Substitutions in a nanobody designed against the addiction module toxin RelE

Target, RelE from unclassified Theionarchaea: MSYDLTFSALALKKLKKLDKRNALHILKKLEKIAHSPAHFLEPLRRINAYKVRAGDYRIIVECDHEQEILFVMTLGHRSAIYKEIQRFKI

Starting nanobody (the binder), numbered sequentially rather than by an antibody scheme: EVKLVESGGGLVQPGGSLRLSCAASGSISSLKAMGWYRQTPGKQRDLVADIGRLGGAVYGDSVKGRFTISRDNTKNTVYLQMNSLKPEDTAVYYCYGQLGILKFYWGQGTQVTVSS

Structure prediction before any mutation:
């Protein structure tokens, strides 16, 4: 059974700024993860969230197993996502 | 079918604090995320904060470090703690609830005015 995929307003904004090829790649990866989340989620140390790899992109998600929701918090290129992860430490 | 009611707005001096609340009612079982936007007259809408069911929170750049969003799922209420307020934070603050990628409910807004 597939998890419901949803996006924060920030994640939607970032997704809309990507070229179509990269945006489609990310969306296809997220659909695959929603079908079987346990195999793709890498826990983050400082917050209750997970990192997902999609080519050169990284996606930060919250995974609610009780409600079966995959909530995309933010995303970005691997070179830039490090700064985003540090911002979640507060 | 979802109703959102904001409260807590008002007039405050620079450097002050306010706490906004937004209570959701109705068919809320499908409500996945909640958040805040703000609208200043003559300017584009500004994302303030968004929060998922487990507390995963994101913030607009202009409010990071000063505002904190939180959520009480037992009360279906989201809160925005606004500290170190500046005149540029003056706006109508709108609560929203997200049921899906393109399905949102919006509150009526609450005015926040930061002025001497």
């Amino acid at each position: 059974m597939s998890y419901d995929l949803t996006f924060s307003a920030l994640a939607l904004k970032k997704l809309k700024k990507l070229d179509k090829r990269n945006a489609l790649h990310i969306l296809k990866k997220l659909e695959k993860i929603a079908h079987s989340p346990a195999h793709f989620l890498e826990p983050l140390r400082r917050i209750n969230a997970y990192k997902v790899r999609a080519g050169d992109y990284r996606i930060i998600v919250e995974c609610d197993h009780e409600q079966e929701i995959l909530f995309v918090m933010t995303l970005g290129h691997r070179s830039a996502i490090y700064k985003e992860i540090q911002r979640f430490k507060i | 079918e979802v109703k959102l009611v904001e409260s807590g707005g008002g007039l405050v001096q620079p450097g002050g604090s306010l706490r906004l609340s937004c209570a959701a009612s109705g068919s809320i079982s499908s409500l996945k995320a909640m958040g805040w936007y703000r609208q200043t007259p003559g300017k584009q809408r500004d994302l303030v904060a968004d929060i998922g069911r487990l507390g995963g929170a994101v913030y607009g750049d202009s409010v990071k470090g000063r505002f904190t969003i939180s959520r009480d799922n037992t009360k279906n209420t989201v809160y925005l703690q606004m500290n170190s307020l500046k005149p540029e934070d003056t706006a109508v603050y709108y609560c929203y609830g997200q049921l899906g990628i393109l399905k949102f409910y919006w509150g009526q807004g609450t005015q926040v005015t930061v002025s001497s």

All structures and outcomes were computed, so statements about binding are predictions with no measured affinity behind them.

The first trial introduced K32M in CDR1 of the starting design, the initial parent. K32 had formed a salt bridge with target D4 and lay against target T6 and I69. The variant ranked far lower and could not be docked reliably. Methionine is similar in length but uncharged, which suggested that pairing with D4 mattered.

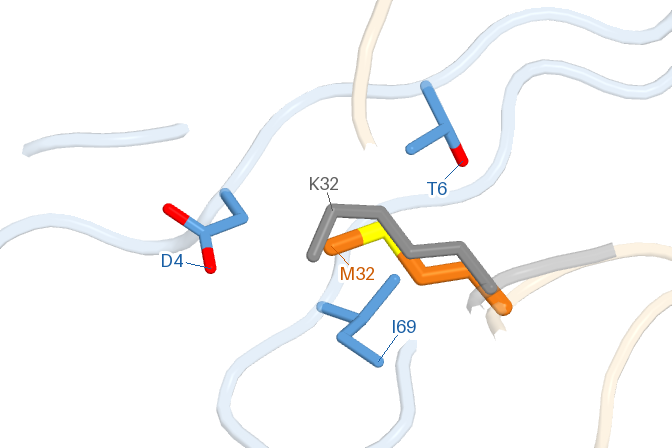
K32M beside target D4, T6 and I69, with the old side chain gray, the new one orange and target residues blue. Here and below, any dashes link polar atoms that lie close in one sampled model; the discussion ignores those that don't recur across predictions.

Trial 2 made D50E in CDR2, where the aspartate touched target S8 and hydrogen-bonded to the backbone of target A9. The substitution was predicted to be deleterious. Glutamate kept both interactions, but binder K32, L47 and R53 lost packing against target D4, A9 and Q67, respectively. Preserving the hydrogen bond with a longer side chain may have displaced the binder slightly.

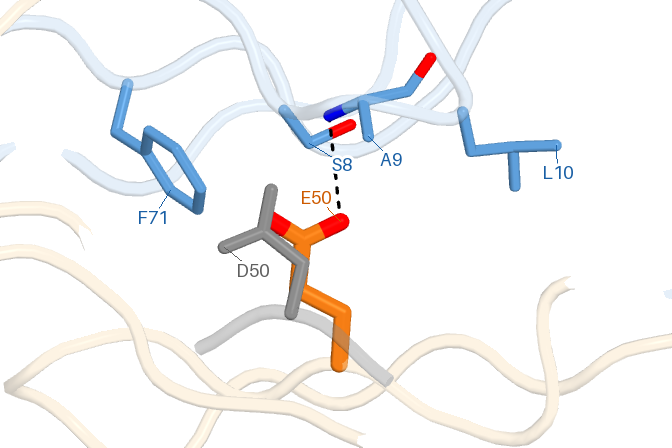
D50E with target S8, A9, L10 and F71.

In trial 3, A57Y replaced a CDR2 alanine that only grazed target M73 and F88. The result was a much poorer predicted binder, with no dependable model of the complex. There may have been too little room for an aromatic ring.

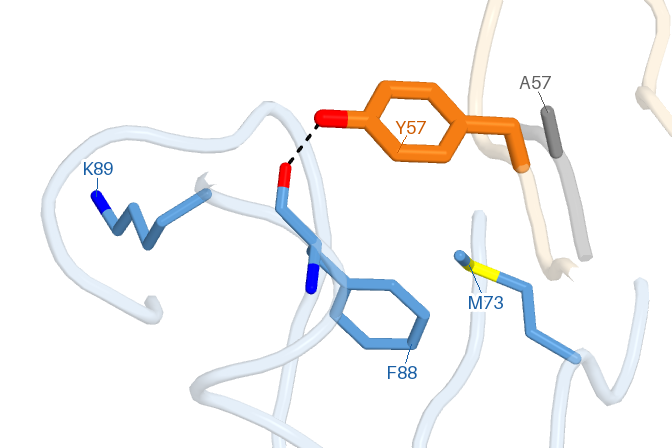
A57Y with target M73, F88 and K89.

Trial 4 tested G56A, at a CDR2 glycine whose backbone hydrogen-bonded to target E62. It was predicted to be neutral, and the parent was retained. Alanine kept that bond and added packing on target E62 and M73, while binder Q98 exchanged its hydrogen bond to target T6 for simple contact. These small changes may have offset each other.

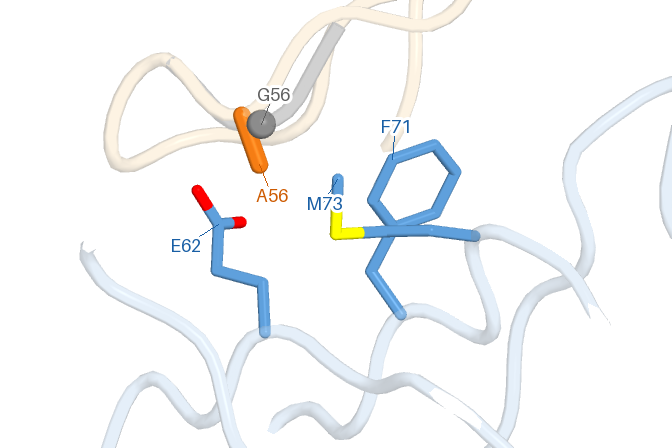
G56A with target E62, F71 and M73.

Trial 5 combined K32N, G52D and G100S. Binder K32 had paired with target D4, whereas G52 in CDR2 only brushed target E62 and F71, and G100 in CDR3 brushed T6. The variant ranked far lower, and its placement was uncertain. Losing the salt bridge and putting an acid near target E62 were both plausible costs, but they could not be separated.

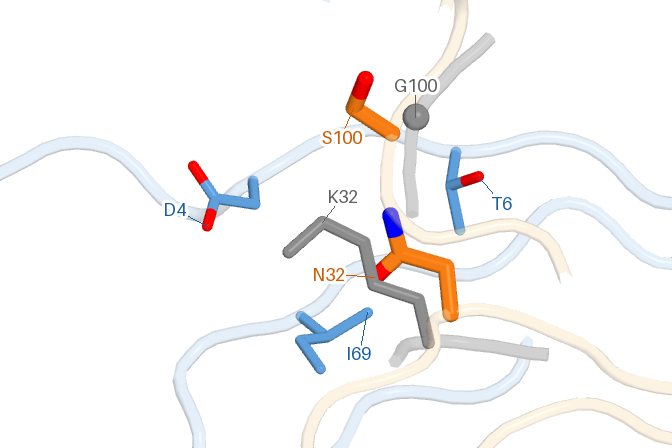
K32N and G100S, overlaid on the parent's pose, with target D4, T6 and I69.

Trial 6 returned to binder D50 and its contacts with target S8 and A9, this time with D50V. A weaker binder was expected. Valine hardly reached S8, and binder Y37 and L47 lost contact with A9, although F104 gained it. The short, branched side chain apparently gave up the hydrogen bond without supplying enough packing in return.

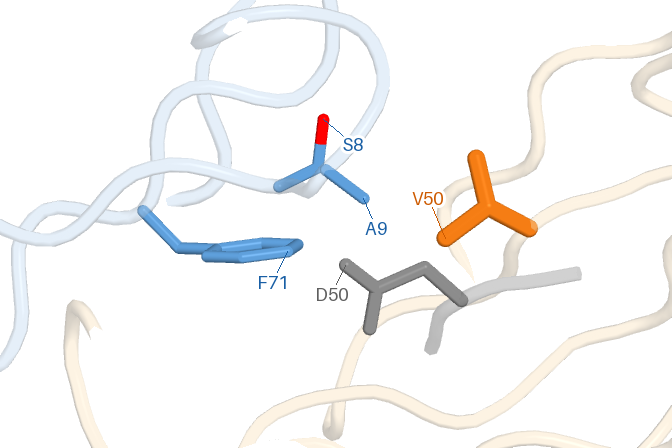
D50V with target S8, A9 and F71.

Trial 7 made I101F in CDR3, where isoleucine rested on target F7. The variant ranked about level with the parent and was not kept. Phenylalanine rested on the same residue, and binder Q98 lost its hydrogen bond to target T6. Extra hydrophobic bulk seemed to offer little here.

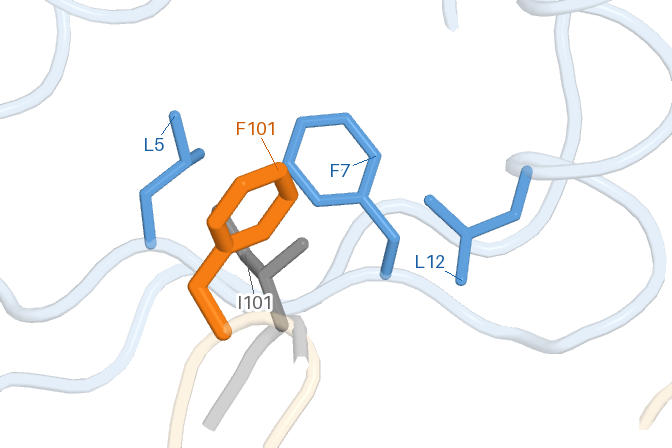
I101F with target L5, F7 and L12.

In trial 8, I51L altered a CDR2 residue in marginal contact with target F71. It ranked lower and yielded no trustworthy pose. So faint a contact did not explain the result, although an effect on the shape of the loop was possible.

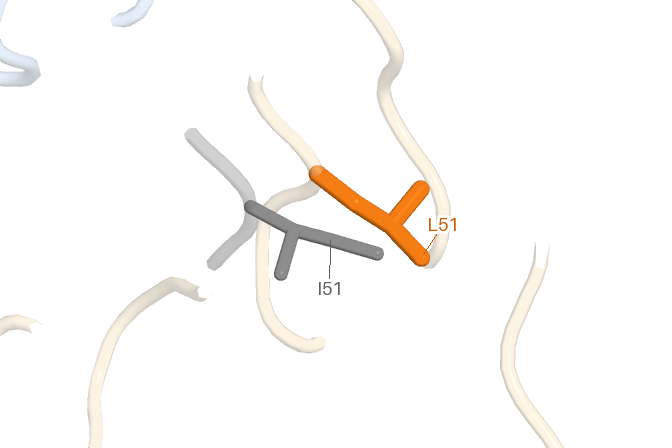
I51L, with no target residue near enough to be drawn.

Trial 9 combined L54I, G56A and I101T. Binder L54 had packed on target E62 and D64, the backbones of L54 and G56 had hydrogen-bonded to E62, and I101 had rested on target F7. The variant was a much better predicted binder and became the parent. I54 kept the packing but not the hydrogen bond, A56 kept its bond and touched target E62, F71 and M73, and T101 formed hydrogen bonds to the backbone of target L5. Binder V58 gained contact with target S8 and F71, while R53 lost its salt bridge to target D64. A closer fit along the target's strands was a plausible cause. No single substitution could be credited, and G56A alone had been neutral.

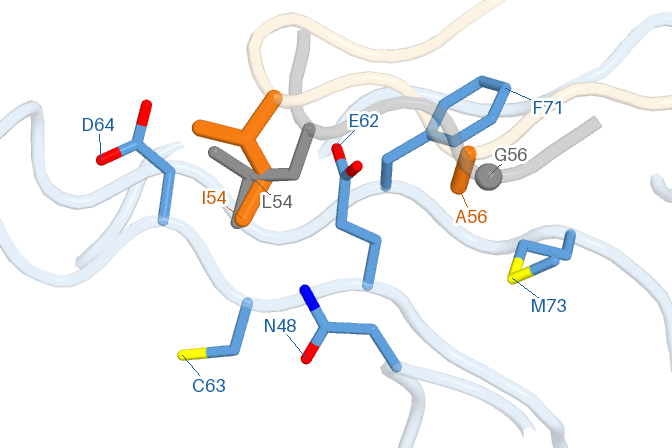
L54I and G56A with target N48, E62, C63, D64, F71 and M73.

Trial 10 made I54N, removing the isoleucine that lay against target E62 and D64. It was predicted to be strongly deleterious, and no reliable complex emerged. Although both target residues are acidic, the position appeared to favor nonpolar packing along their side chains over a small polar group.

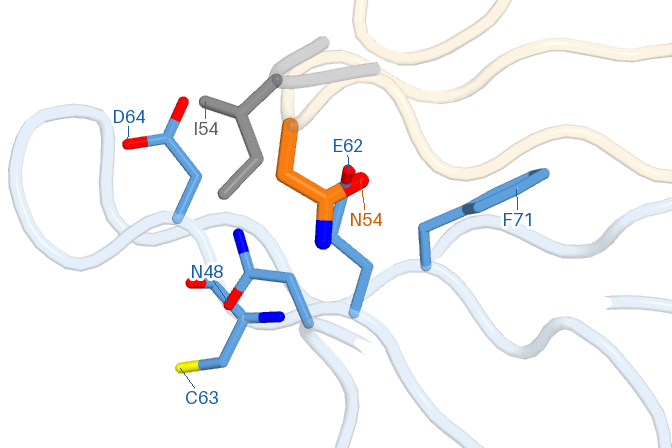
I54N, overlaid on the parent's pose, with target N48, E62, C63, D64 and F71.

In trial 11, V58N replaced a CDR2 valine that contacted target S8, L10, F71, M73 and F88. The variant ranked far lower, with no convincing pose. A short amide was probably ill suited to covering this largely hydrophobic patch.

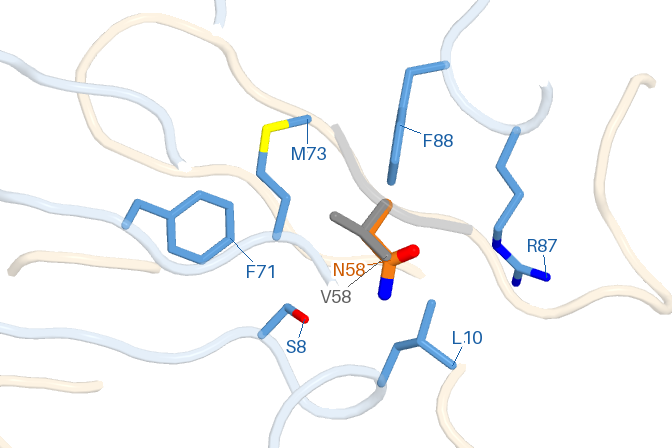
V58N, overlaid on the parent's pose, with target S8, L10, F71, M73, R87 and F88.

Trial 12 introduced K32I, I54K and A56W together. The original residues had supplied the salt bridge to target D4, packing on E62 and D64, and a close fit against E62, F71 and M73, respectively. A far weaker binder was expected, and it could not be positioned with confidence. The lost salt bridge, the charge at position 54 or crowding by tryptophan could each have contributed.

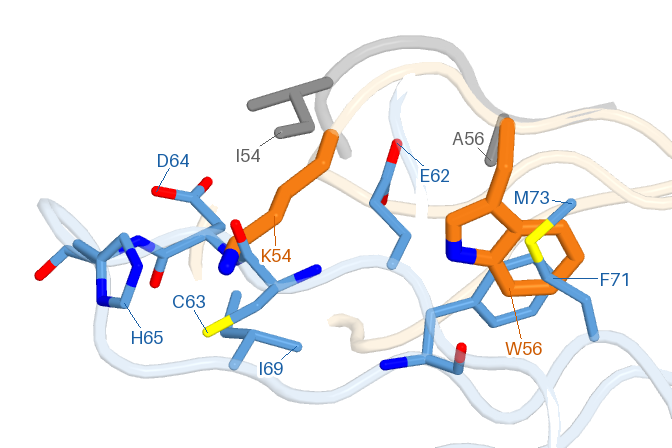
A56W and I54K, overlaid on the parent's pose, with target residues including E62, D64, F71 and M73.

Trial 13 made A56L alone, enlarging the side chain that sat against target E62, F71 and M73. This ranked lower. Leucine kept the backbone hydrogen bond and reached target A49, but lost F71, and the binder shifted. Binder R53 regained its salt bridge to target D64, while L47 and D50 lost packing on target A9 and S8. Leucine was probably too large for a space that accepted glycine or alanine.

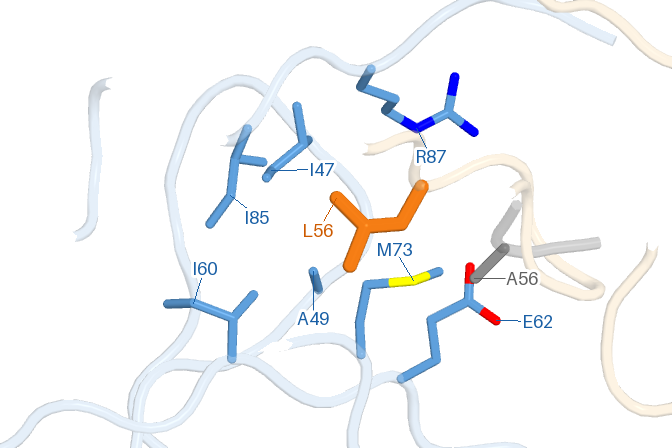
A56L with target residues including A49, E62 and M73.

Trial 14 tested D50M, again replacing the aspartate that touched target S8 and bonded to the A9 backbone. The substitution was predicted to be beneficial and was carried forward. Methionine gave up the hydrogen bond but packed on target S8, F71 and M73. The pose shifted, with binder K32 reaching target F71, R53 pairing with target D64, and L47 leaving target A9. A long, flexible, nonpolar side chain could apparently cover a hydrophobic surface that glutamate and valine had not engaged.

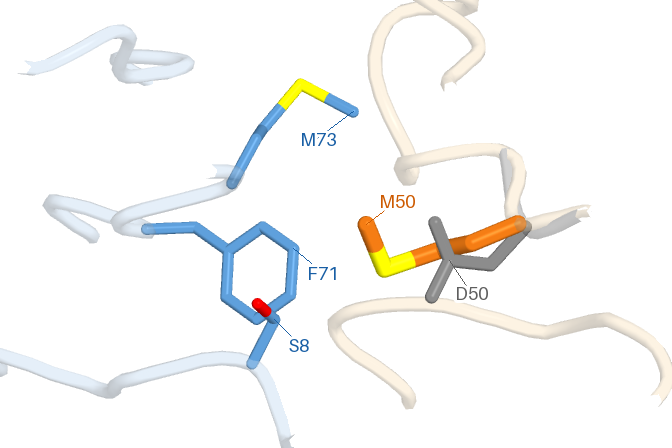
D50M, with the previous binder overlaid on the new pose, beside target S8, F71 and M73.

Trial 15 repeated I51L in this parent, where I51 had no persistent target contact. The variant ranked higher and became the parent. Leucine made no steady contact either, but binder I54 now touched target C63, A56 touched target F88, and the Y59 backbone hydrogen-bonded to target R87. The effect was probably indirect, through the seating of CDR2. The opposite outcome in trial 8 suggested that it depended on the substitutions acquired since.

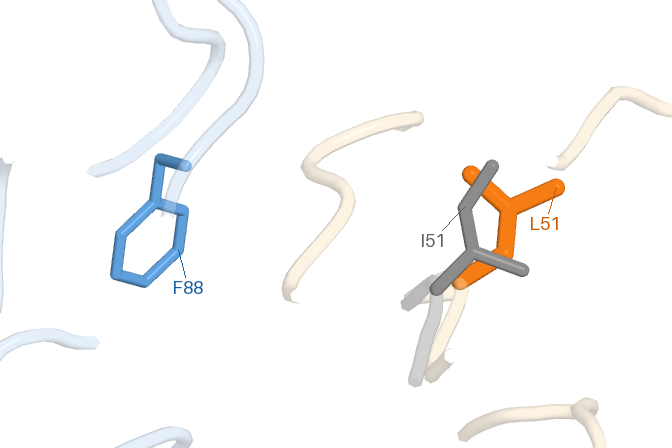
I51L with target F88.

In trial 16, M50H replaced the methionine spanning target S8, F71 and M73. It gave a much poorer predicted binder. Histidine kept only M73, and the contacts just gained by binder I54, A56 and Y59 were lost. A rigid, polar ring probably could not follow the surface as methionine did.

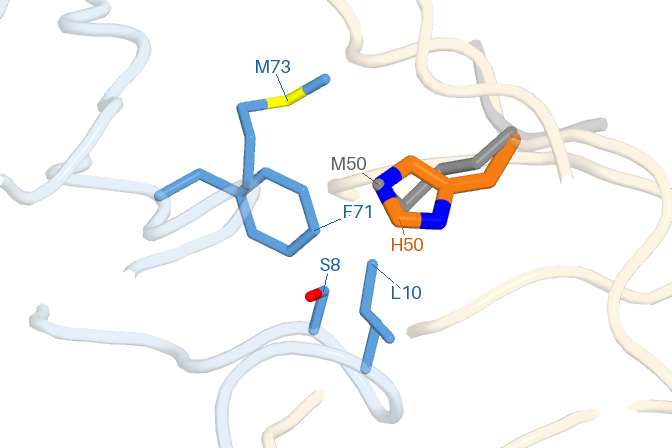
M50H with target S8, L10, F71 and M73.

Trial 17 made V58Y, at a valine that in the current pose packed only on target F88. The variant was expected to be a stronger binder and was adopted. Tyrosine contacted target L10, T74, E84, R87 and F88 and hydrogen-bonded to E84. Binder L47 and D61 gained contact with target L10 and R87, respectively, although Y59 lost a hydrogen bond to R87. The ring likely filled space that valine had left open while carrying its hydroxyl to a polar partner.

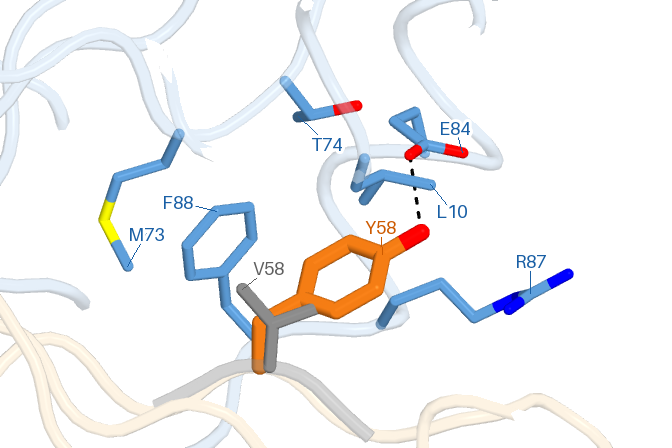
V58Y with target L10, M73, T74, E84, R87 and F88.

Trial 18 tested Y58I, replacing the tyrosine that bridged target L10, T74, E84, R87 and F88. It ranked lower, so tyrosine was retained. Isoleucine kept T74, R87 and F88 but reached neither L10 nor E84. Hydrophobicity alone seemed unable to replace the reach and hydrogen bond of tyrosine.

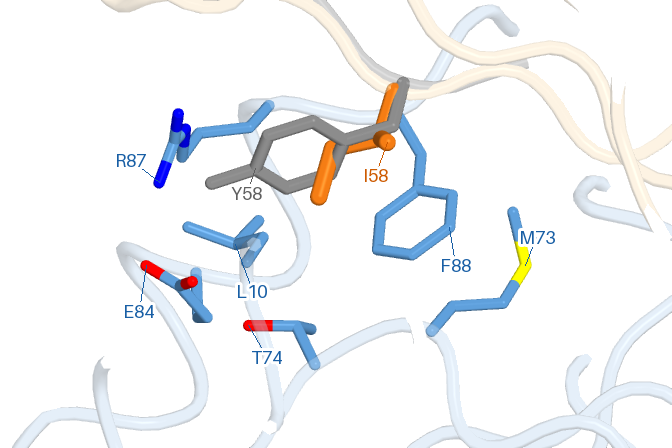
Y58I with target L10, M73, T74, E84, R87 and F88.

The best design was that of trial 17, carrying D50M, I51L, L54I, G56A, V58Y and I101T. It ranked far higher than the starting design, and its interface was predicted with confidence.

Final sequence: EVKLVESGGGLVQPGGSLRLSCAASGSISSLKAMGWYRQTPGKQRDLVAMLGRIGAAYYGDSVKGRFTISRDNTKNTVYLQMNSLKPEDTAVYYCYGQLGTLKFYWGQGTQVTVSS

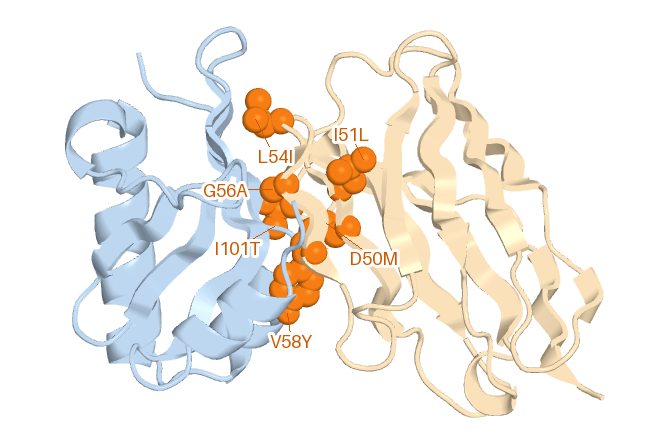
The final complex, with the target pale blue, the binder pale orange and the side chains that differ from the start shown as orange spheres.

Overall, the predictions favored an interface carried mainly by CDR2. The backbone of binder residues 53 to 56 hydrogen-bonded to target E62, and that of A57 and Y59 paired with target K89 and R87. Salt bridges linked binder K32, R53 and D61 to target D4, D64 and R87, respectively, while Q98 and T101 in CDR3 bonded to the backbone of target F7. The preferred side chains were lysine at binder position 32, flexible and nonpolar methionine at 50 over target F71 and M73, a branched aliphatic residue at 54, small residues at 56 and 57, and tyrosine at 58 to reach both target F88 and E84. Leucine at 51 was favored only in the later background. The predictions argued against removing the charge at 32, adding bulk at 56 or 57, placing asparagine at 54 or 58, and using glutamate, valine or histidine at 50.